Side-chain replacements in a minibinder against a DUF4406 domain-containing protein

The target was a DUF4406 domain-containing protein with the sequence: MATVKHNCTYVSGPMSGLEDFNHPAFNAKAAELRAAGEEVINPAEFDAEIGPDQSWDTYLRRDLILLAQHCNKIVLLPGWQSSIGARLELHVAEQLGMTVVYPTGETVHHRPAGAVKLAQHREVFA

The starting minibinder had the sequence: DTREELKKRFEEAFDDFEKRFETISGNKEEFYKLLTEMIDAAADFLEEADDLGDDELEAIIDHRLGGVFYEARELGLFQ

Backbone model:
Amino acid sequence: MATVKHNCTYVSGPMSGLEDFNHPAFNAKAAELRAAGEEVINPAEFDAEIGPDQSWDTYLRRDLILLAQHCNKIVLLPGWQSSIGARLELHVAEQLGMTVVYPTGETVHHRPAGAVKLAQHREVFA
Amino acid sequence: DTREELKKRFEEAFDDFEKRFETISGNKEEFYKLLTEMIDAAADFLEEADDLGDDELEAIIDHRLGGVFYEARELGLFQ
């Protein structure tokens, strides 16, 4: 029963192969964004219990769904270019017309992909 | 050819997902189950594409999955 609309900011970046799964960087960015008044979805906060088989795709299905359900903005941590998961999250965010903030602070605003084509498809499902 | 076989496997899997997605009649539980299967498959295909160093194939996989997310959002399936 989520009443949250697309008003959250998602923190994205590399986790696998980094010390503490890079959680300190995720948590620091989330704290910064929250101090600025933003609602933040931070993947590092979701599971306190972590099994021994932690692959980048263990979290992906949960994280992509949360991104799509709640977010209008994605903030990328340094090193995102080397992360298959972060690159995929960025692409989905772009397709959904989210604002993207790069580690440099550069901000890019997107429109949803395929708006004309999708208007034709909506009638099939409606 | 390893690249061509990977692309064929990916296209067959995503074509199947899209057909199943078209038959969903507003059942969000079924939608999320199918989406989870698609995300898991995409993760495997992306890792294989990365192992081959095939940036073009990675972009195709990303675009195909992103399109599903876009269409599902337009249909209200993430609400």
């Amino acid at each position: 029963m989520a009443t949250v609309k697309h008003n959250c900011t998602y923190v994205s970046g590399p986790m696998s192969g980094l010390e503490d799964f890079n959680h300190p960087a995720f948590n620091a960015k989330a704290a910064e964004l929250r101090a600025a008044g933003e609602e933040v979805i931070n993947p590092a906060e979701f599971d306190a219990e972590i099994g021994p088989d932690q692959s980048w795709d263990t979290y992906l299905r949960r994280d992509l769904i949360l991104l799509a359900q709640h977010c209008n903005k994605i903030v990328l941590l340094p090193g995102w270019q080397s992360s298959i998961g972060a690159r995929l999250e960025l692409h989905v965010a772009e397709q959904l017309g989210m604002t993207v903030v790069y580690p440099t602070g550069e901000t890019v605003h997107h429109r949803p992909a395929g708006a004309v084509k999708l208007a034709q498809h909506r009638e099939v499902f409606a | 050819d390893t690249r061509e076989e990977l692309k064929k496997r990916f296209e067959e899997a995503f074509d199947d997902f899209e057909k199943r997605f078209e038959t969903i009649s507003g059942n969000k539980e079924e939608f999320y189950k199918l989406l989870t299967e698609m995300i898991d498959a995409a993760a495997d295909f992306l890792e294989e594409a990365d192992d081959l160093g095939d940036d073009e194939l990675e972009a195709i996989i990303d675009h195909r999955l992103g399109g599903v997310f876009y269409e599902a959002r337009e249909l209200g399936l993430f609400q």

All structures and effects described here came from computation, and none was measured by experiment.

Round 1 combined F21->Y and L46->M in the binder and was predicted to be deleterious. Position 21 had no consistent contact with the target before or after, and M46 lay against target I84 and L88 just as the leucine had. Nearby, however, binder A43 and D50 lost their packing with target W56 and I84, so the longer methionine may have unsettled its neighbors. The starting design remained the parent.

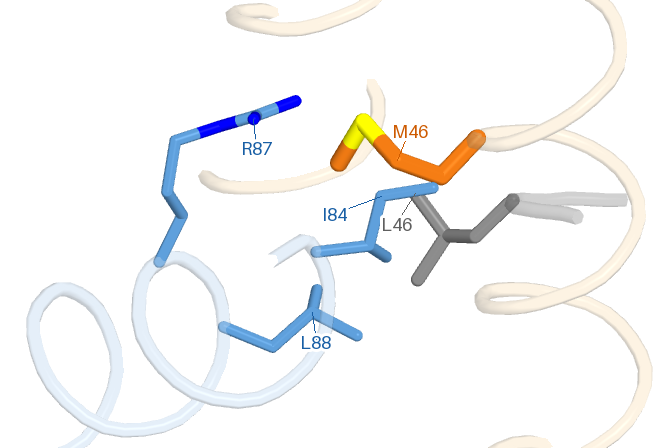
L46->M beside target I84, R87 and L88, with the old side chain in gray, the new one in orange and target residues in blue. Only one of the repeated predictions is pictured each time, with dashes for its possible hydrogen bonds; a bond that most other predictions lack is treated as absent in the text.

Round 2 introduced A43->G, E47->K and H63->D, and predicted affinity rose. Binder E47 had only grazed target W56 and I84, whereas K47 formed a salt bridge with target D57. Binder position 63 exchanged a hydrogen bond to target Q95 for one to H91, and G43 gave up the alanine's packing on target W56 and D57. Better charge pairing plausibly outweighed that sacrifice, although no replacement was tested alone. This variant became the parent.

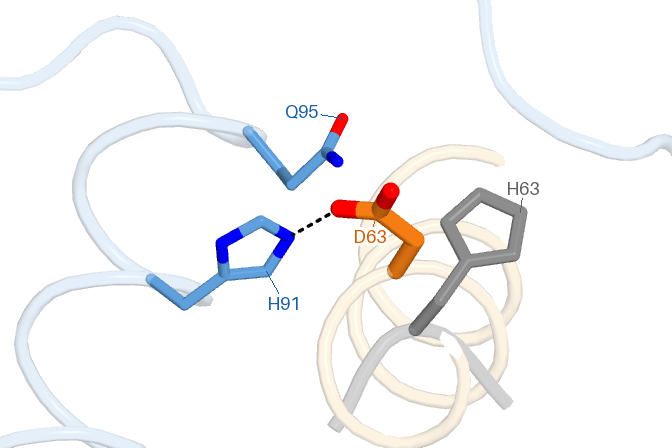
H63->D shown with target H91 and Q95.

In round 3, D40->Q and K47->R gave a large predicted loss, and the complex could no longer be modelled reliably. In the parent, binder D40 and K47 had formed salt bridges with target R61 and D57, respectively. Arginine preserves a positive charge while glutamine removes a negative one, making position 40 the likelier cause. Both replacements were discarded.

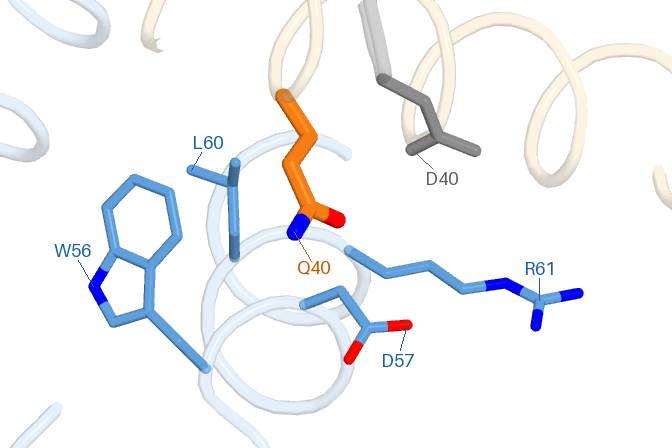
D40->Q shown with target W56, D57, L60 and R61.

The replacements of round 4, L46->V, D62->M and G66->A, were together predicted to be beneficial. Binder D62 had packed on target H91 and made a backbone hydrogen bond with it, while M62 extended across target R87, L88 and H91. The methyl group of A66 settled against target H91, V92 and Q95, which glycine had scarcely reached, and binder D63 and G67 gained backbone hydrogen bonds with Q95. V46 kept target I84 but released L88. Fuller nonpolar coverage of this target helix probably explained the gain, and all three replacements passed into the parent.

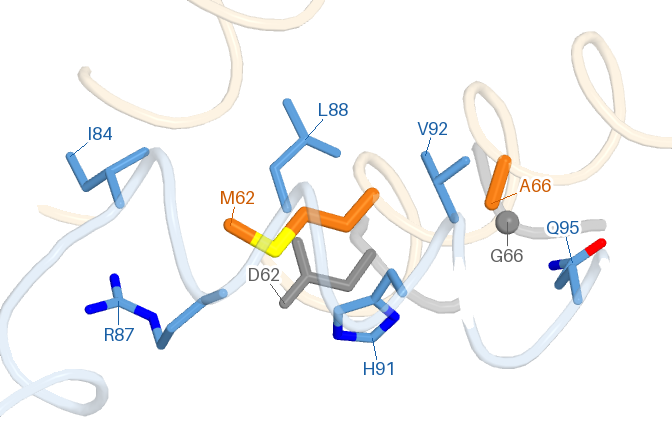
D62->M and G66->A shown with target I84, R87, L88, H91, V92 and Q95.

Round 5 tested I39->K with M62->N, a pair predicted to be very harmful. No dependable binding mode emerged. Binder I39 had rested on target L60, R61 and L64, where a lysine would bring positive charge next to leucines and an arginine. Asparagine at 62 would also be too short and polar to reproduce the methionine's packing. Either could have been responsible, and the parent was retained.

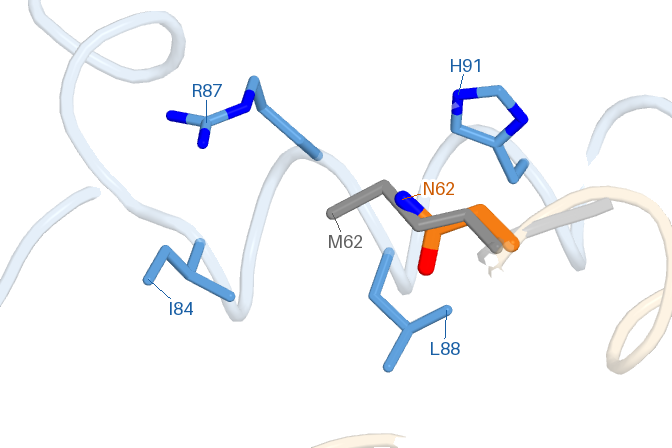
M62->N, overlaid on the parent's pose, with target I84, R87, L88 and H91.

With I39->W and R73->N in round 6, predicted affinity fell sharply. W39 retained the isoleucine's partners and reached target L88 as well, but the binder shifted, and its G67 lost the backbone hydrogen bond with target Q95. N73 kept contact with target L96 while losing H6. The indole ring may have been too bulky to fit without displacing the binder. Neither replacement was kept.

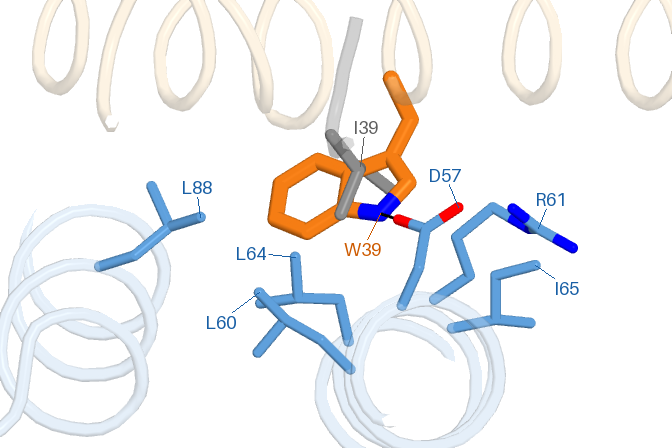
I39->W shown with target D57, L60, R61, L64, I65 and L88.

Round 7 brought T36->F and V46->S, and the result was a predicted gain. Binder T36 had packed only on target R61, whereas the phenyl ring covered I65 too. S46 hardly reached target I84, but binder K47 and M62 now packed on that residue. The gain could reflect added hydrophobic burial at 36, room made for neighboring side chains at 46, or both. This design took over as the parent.

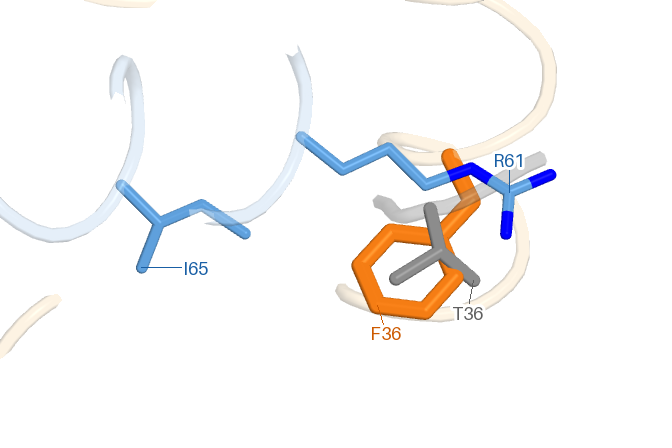
T36->F shown with target R61 and I65.

Round 8, comprising K47->P, L65->V and Q79->K, was expected to hurt badly. Binder K47, which by now packed on target W56 and I84, kept only I84 as a proline. Binder V65 still met target L88, and position 79 lost a marginal contact with target V4. Proline lacks the amide hydrogen needed within a helix, so distortion of the binder's second helix was a plausible cause. The parent was unchanged.

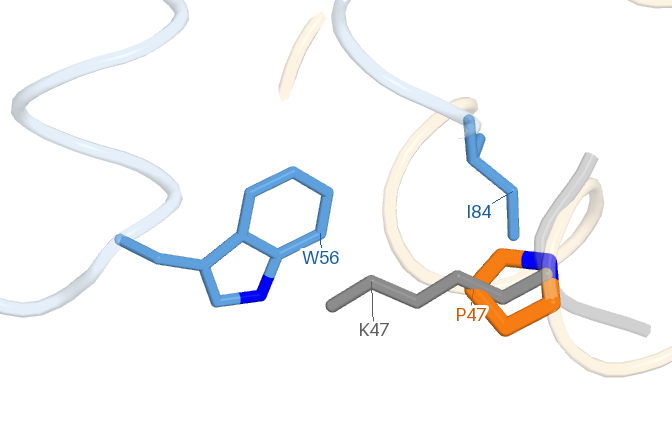
K47->P shown with target W56 and I84.

In round 9, I24->L, D40->S and F69->V were predicted to be strongly deleterious. Binder position 24 stayed clear of the target. S40 hydrogen-bonded to target D57 and removed an unfavorable pairing of like charges, but forfeited the salt bridge with R61. Binder F69 had spanned target L64, A68 and V92, whereas valine reached V92 and L96. The lost ion pair and the smaller hydrophobic side chain probably both mattered, and the variant was dropped.

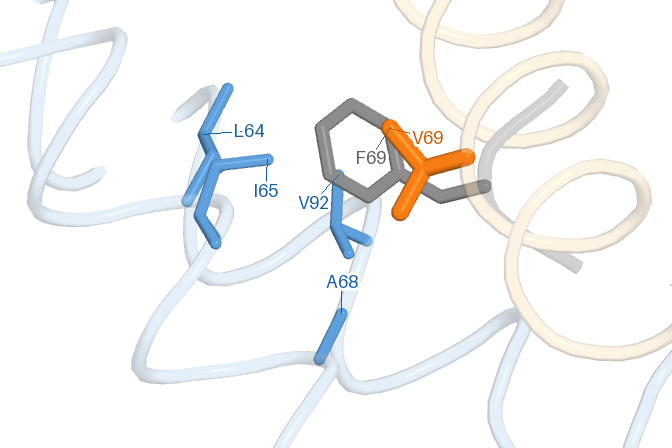
F69->V shown with target L64, I65, A68 and V92.

Round 10 paired F21->Q with F78->L and was predicted to be neutral. Binder position 21 again made no lasting contact. F78, in the binder's terminal loop, had packed on target A68 and Q69, while L78 instead made a backbone hydrogen bond with Q69. Binder I39 and F69 also picked up target I65, perhaps compensating for the missing ring. With no clear advantage, the variant did not replace the parent.

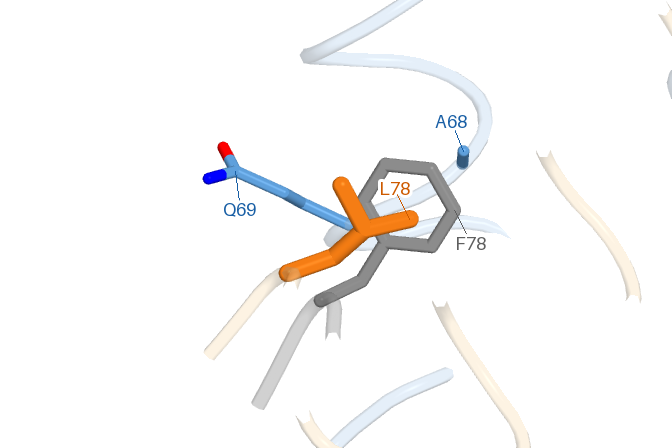
F78->L shown with target A68 and Q69.

A59->T, Y70->Q and R73->N, made in round 11, were predicted to be harmless, but offered no gain and were not adopted. Binder position 59 remained at the fringe of target H91. Q70 kept target L96 and A113 while giving up the tyrosine's contacts with P112 and G114, and N73 packed on L96 as arginine had. This edge of the interface appeared tolerant, and the tolerance of N73 pointed to W39 as the main problem in round 6.

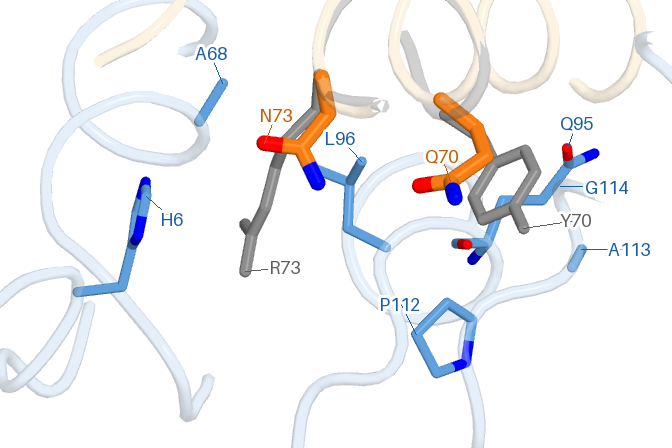
Y70->Q and R73->N shown with target H6, A68, Q95, L96, P112, A113 and G114.

Round 12 combined L65->A, Y70->K and E71->D, leaving predicted affinity about the same. Binder A65 no longer reached target L88. K70 hydrogen-bonded to the backbone of target A113, G114 and A115, and D71, whose predecessor had just brushed target L118, bonded to the backbone of K117 and L118. These bonds may have offset the lost packing, or may have been worth little because exposed polar groups already bond to water. The parent stayed in place.

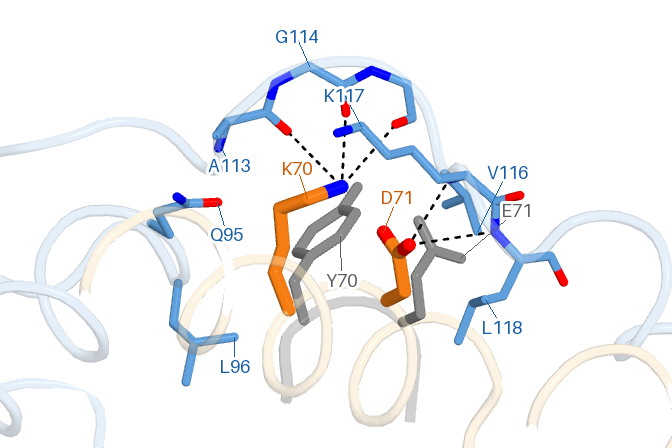
Y70->K and E71->D shown with target Q95, L96 and A113 through L118.

A large predicted loss followed S25->K, L65->Y and A66->S in round 13. Binder position 25 remained away from the target, Y65 lost the leucine's contact with target L88, and S66 kept target H91 and V92 but not Q95. The binder as a whole moved. Since alanine at 65 had been tolerated without touching L88, the tyrosine's bulk or the hydroxyl at 66 seemed a likelier cause than that missing contact. The variant was rejected.

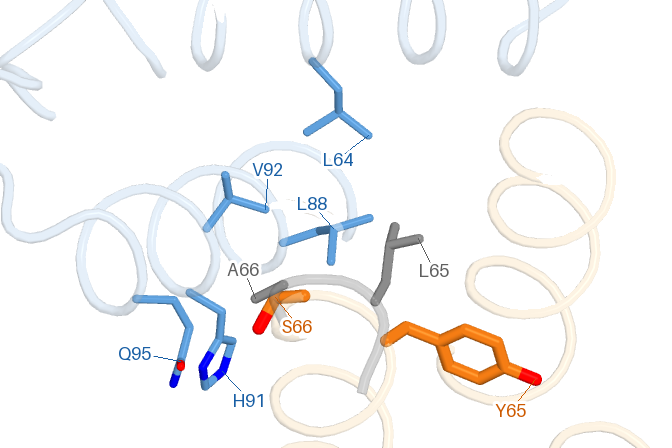
A66->S and L65->Y shown with target L64, L88, H91, V92 and Q95.

Round 14 introduced E18->D, A66->E and F78->W, which were predicted to be highly deleterious and yielded no trustworthy model of the complex. Binder E18 had been outside the interface. A66 had fitted closely against target H91, V92 and Q95, where a long, charged glutamate would probably be hard to accommodate. The larger ring at 78 might also have fitted poorly against target A68 and Q69. None was carried forward.

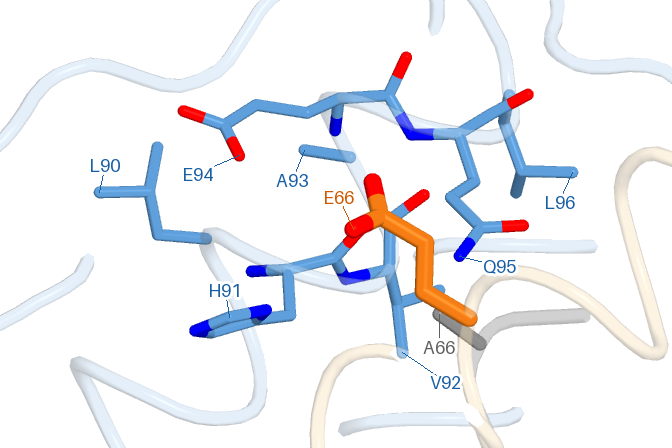
A66->E, overlaid on the parent's pose, with target L90 through L96.

In round 15, D50->N, F69->V and L75->F lowered predicted affinity substantially. Binder N50 still packed on target I84, but its salt bridge with R87 became a hydrogen bond. V69 again lost target L64 and A68 while reaching L96. F75 found new partners in target L118, H121, R122 and F125, yet these did not rescue the design, which was set aside. The recurrence of V69 in a large loss suggested that the aromatic ring was important.

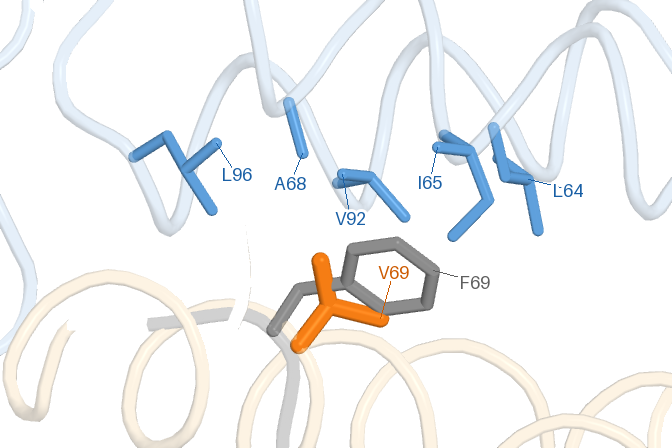
F69->V shown with target L64, I65, A68, V92 and L96.

Round 16 tested E58->D, A66->H and F78->I, and the combination was expected to hurt severely. The binder's placement became uncertain. Shortening binder E58 could have weakened its salt bridge with target R87, and histidine could have crowded the space that A66 occupied against target H91, V92 and Q95. Position 78 had already accepted leucine, making isoleucine a less obvious culprit. The parent was kept.

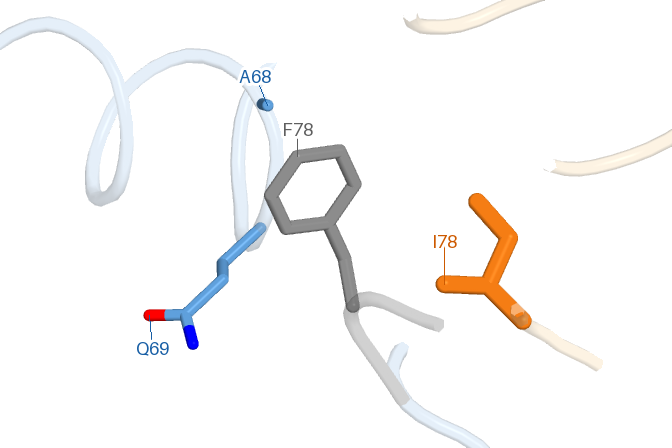
F78->I, overlaid on the parent's pose, with target A68 and Q69.

F36->W, I39->F and R73->T produced a steep fall in predicted affinity in round 17. The binder adopted a different position, with W36 moving from target R61 and I65 to L88, F39 from target L60, R61 and L64 to L88 and V92, and T73 from target L96 to R61. Binder Y32 and L35 also lost target I65. As in round 6, an aromatic residue at 39 accompanied displacement, suggesting limited room there. These replacements were abandoned.

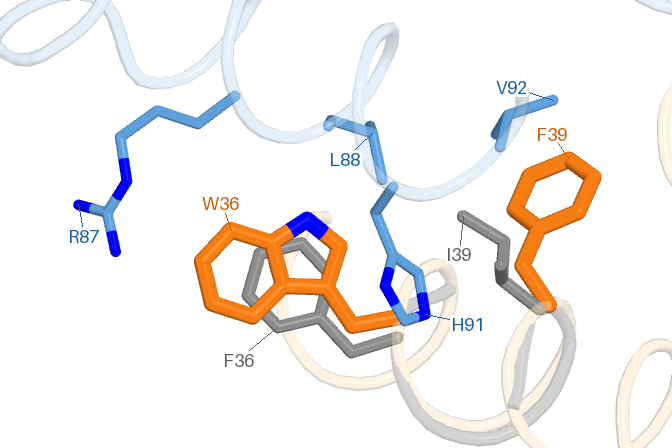
I39->F and F36->W with target R87, L88, H91 and V92, the parent binder being overlaid on the new pose.

Round 18 combined F21->D with M62->E and was predicted to be very harmful, leaving no credible pose. Binder M62 had covered target I84, R87, L88 and H91, a partly hydrophobic surface probably ill suited to glutamate despite the arginine. However, early designs had docked with aspartate at 62, so the new charge at binder position 21, outside the interface, may also have contributed by destabilizing the fold. The parent was retained.

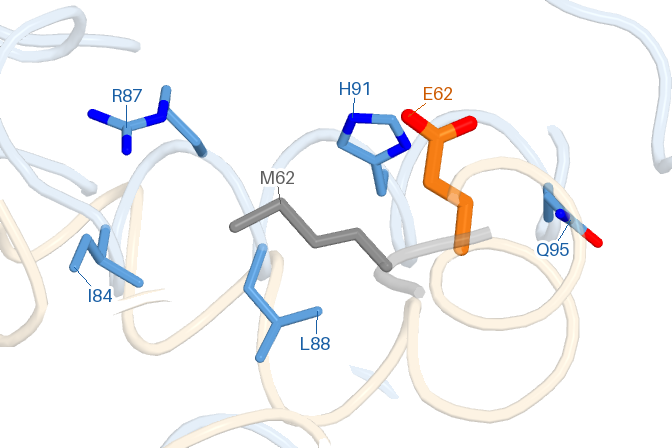
M62->E, overlaid on the parent's pose, with target I84, R87, L88, H91 and Q95.

In round 19, Y32->F, I39->Q and D63->S gave a predicted loss. Binder F32 kept its packing on target I65 but could not hydrogen-bond to Q69. Q39 retained target L60, R61 and L64 and bonded to the backbone of L60, while S63 preserved the aspartate's hydrogen bonds with target H91 and Q95. The missing hydroxyl and an amide placed among leucines were the likelier costs, and the variant was not adopted.

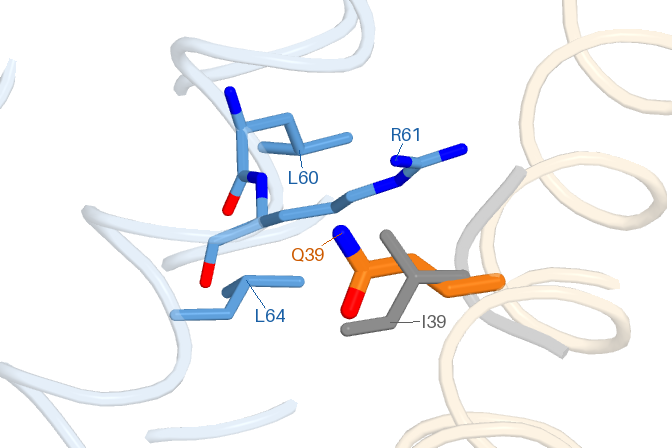
I39->Q shown with target L60, R61 and L64.

The best design overall was that of round 7, predicted to bind far better than the start and with a confidently modelled interface. It carried T36->F, A43->G, L46->S, E47->K, D62->M, H63->D and G66->A.

Its sequence was: DTREELKKRFEEAFDDFEKRFETISGNKEEFYKLLFEMIDAAGDFSKEADDLGDDELEAIIMDRLAGVFYEARELGLFQ

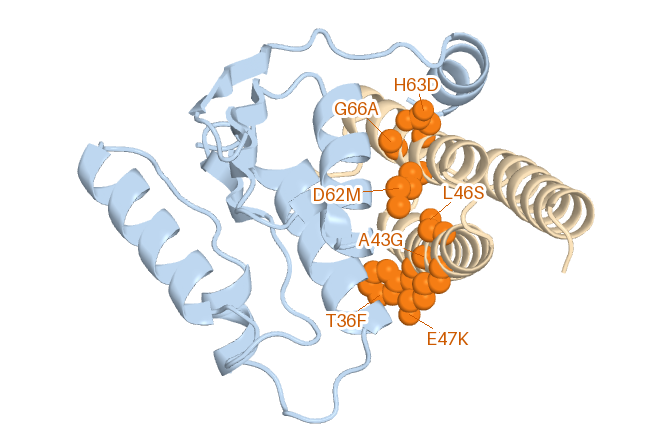
The whole final complex, with the target in pale blue, the binder in pale orange and side chains that differ from the start as orange spheres.

Because replacements were made in groups, the preferences of single positions remained inferences. The predictions favored a hydrophobic center supplied by the binder's second and third helices. Against target L60, R61, L64 and I65, they favored phenylalanine at binder position 36 and a medium-sized aliphatic residue, isoleucine, at 39. Against the target surface from I84 to Q95, they favored methionine at 62 and a small alanine at 66, with binder F69 bridging target L64, A68 and V92.

Around this center, the predictions favored keeping binder D40 opposite target R61, binder D50 and E58 opposite target R87, and binder Y32 hydrogen-bonded to target Q69. The best design also had a small residue at binder position 46, lysine at 47 against target W56 and I84, and a hydrogen-bonding side chain at 63 facing target H91. Binder positions 70, 71 and 73 were more permissive, and extra contacts with the target's C-terminal region brought no net predicted gain. The predictions weighed against aromatic or polar residues at 39, polar residues at 62, anything larger than alanine at 66, valine at 69, proline at 47 and removal of the charges that paired with the target's arginines.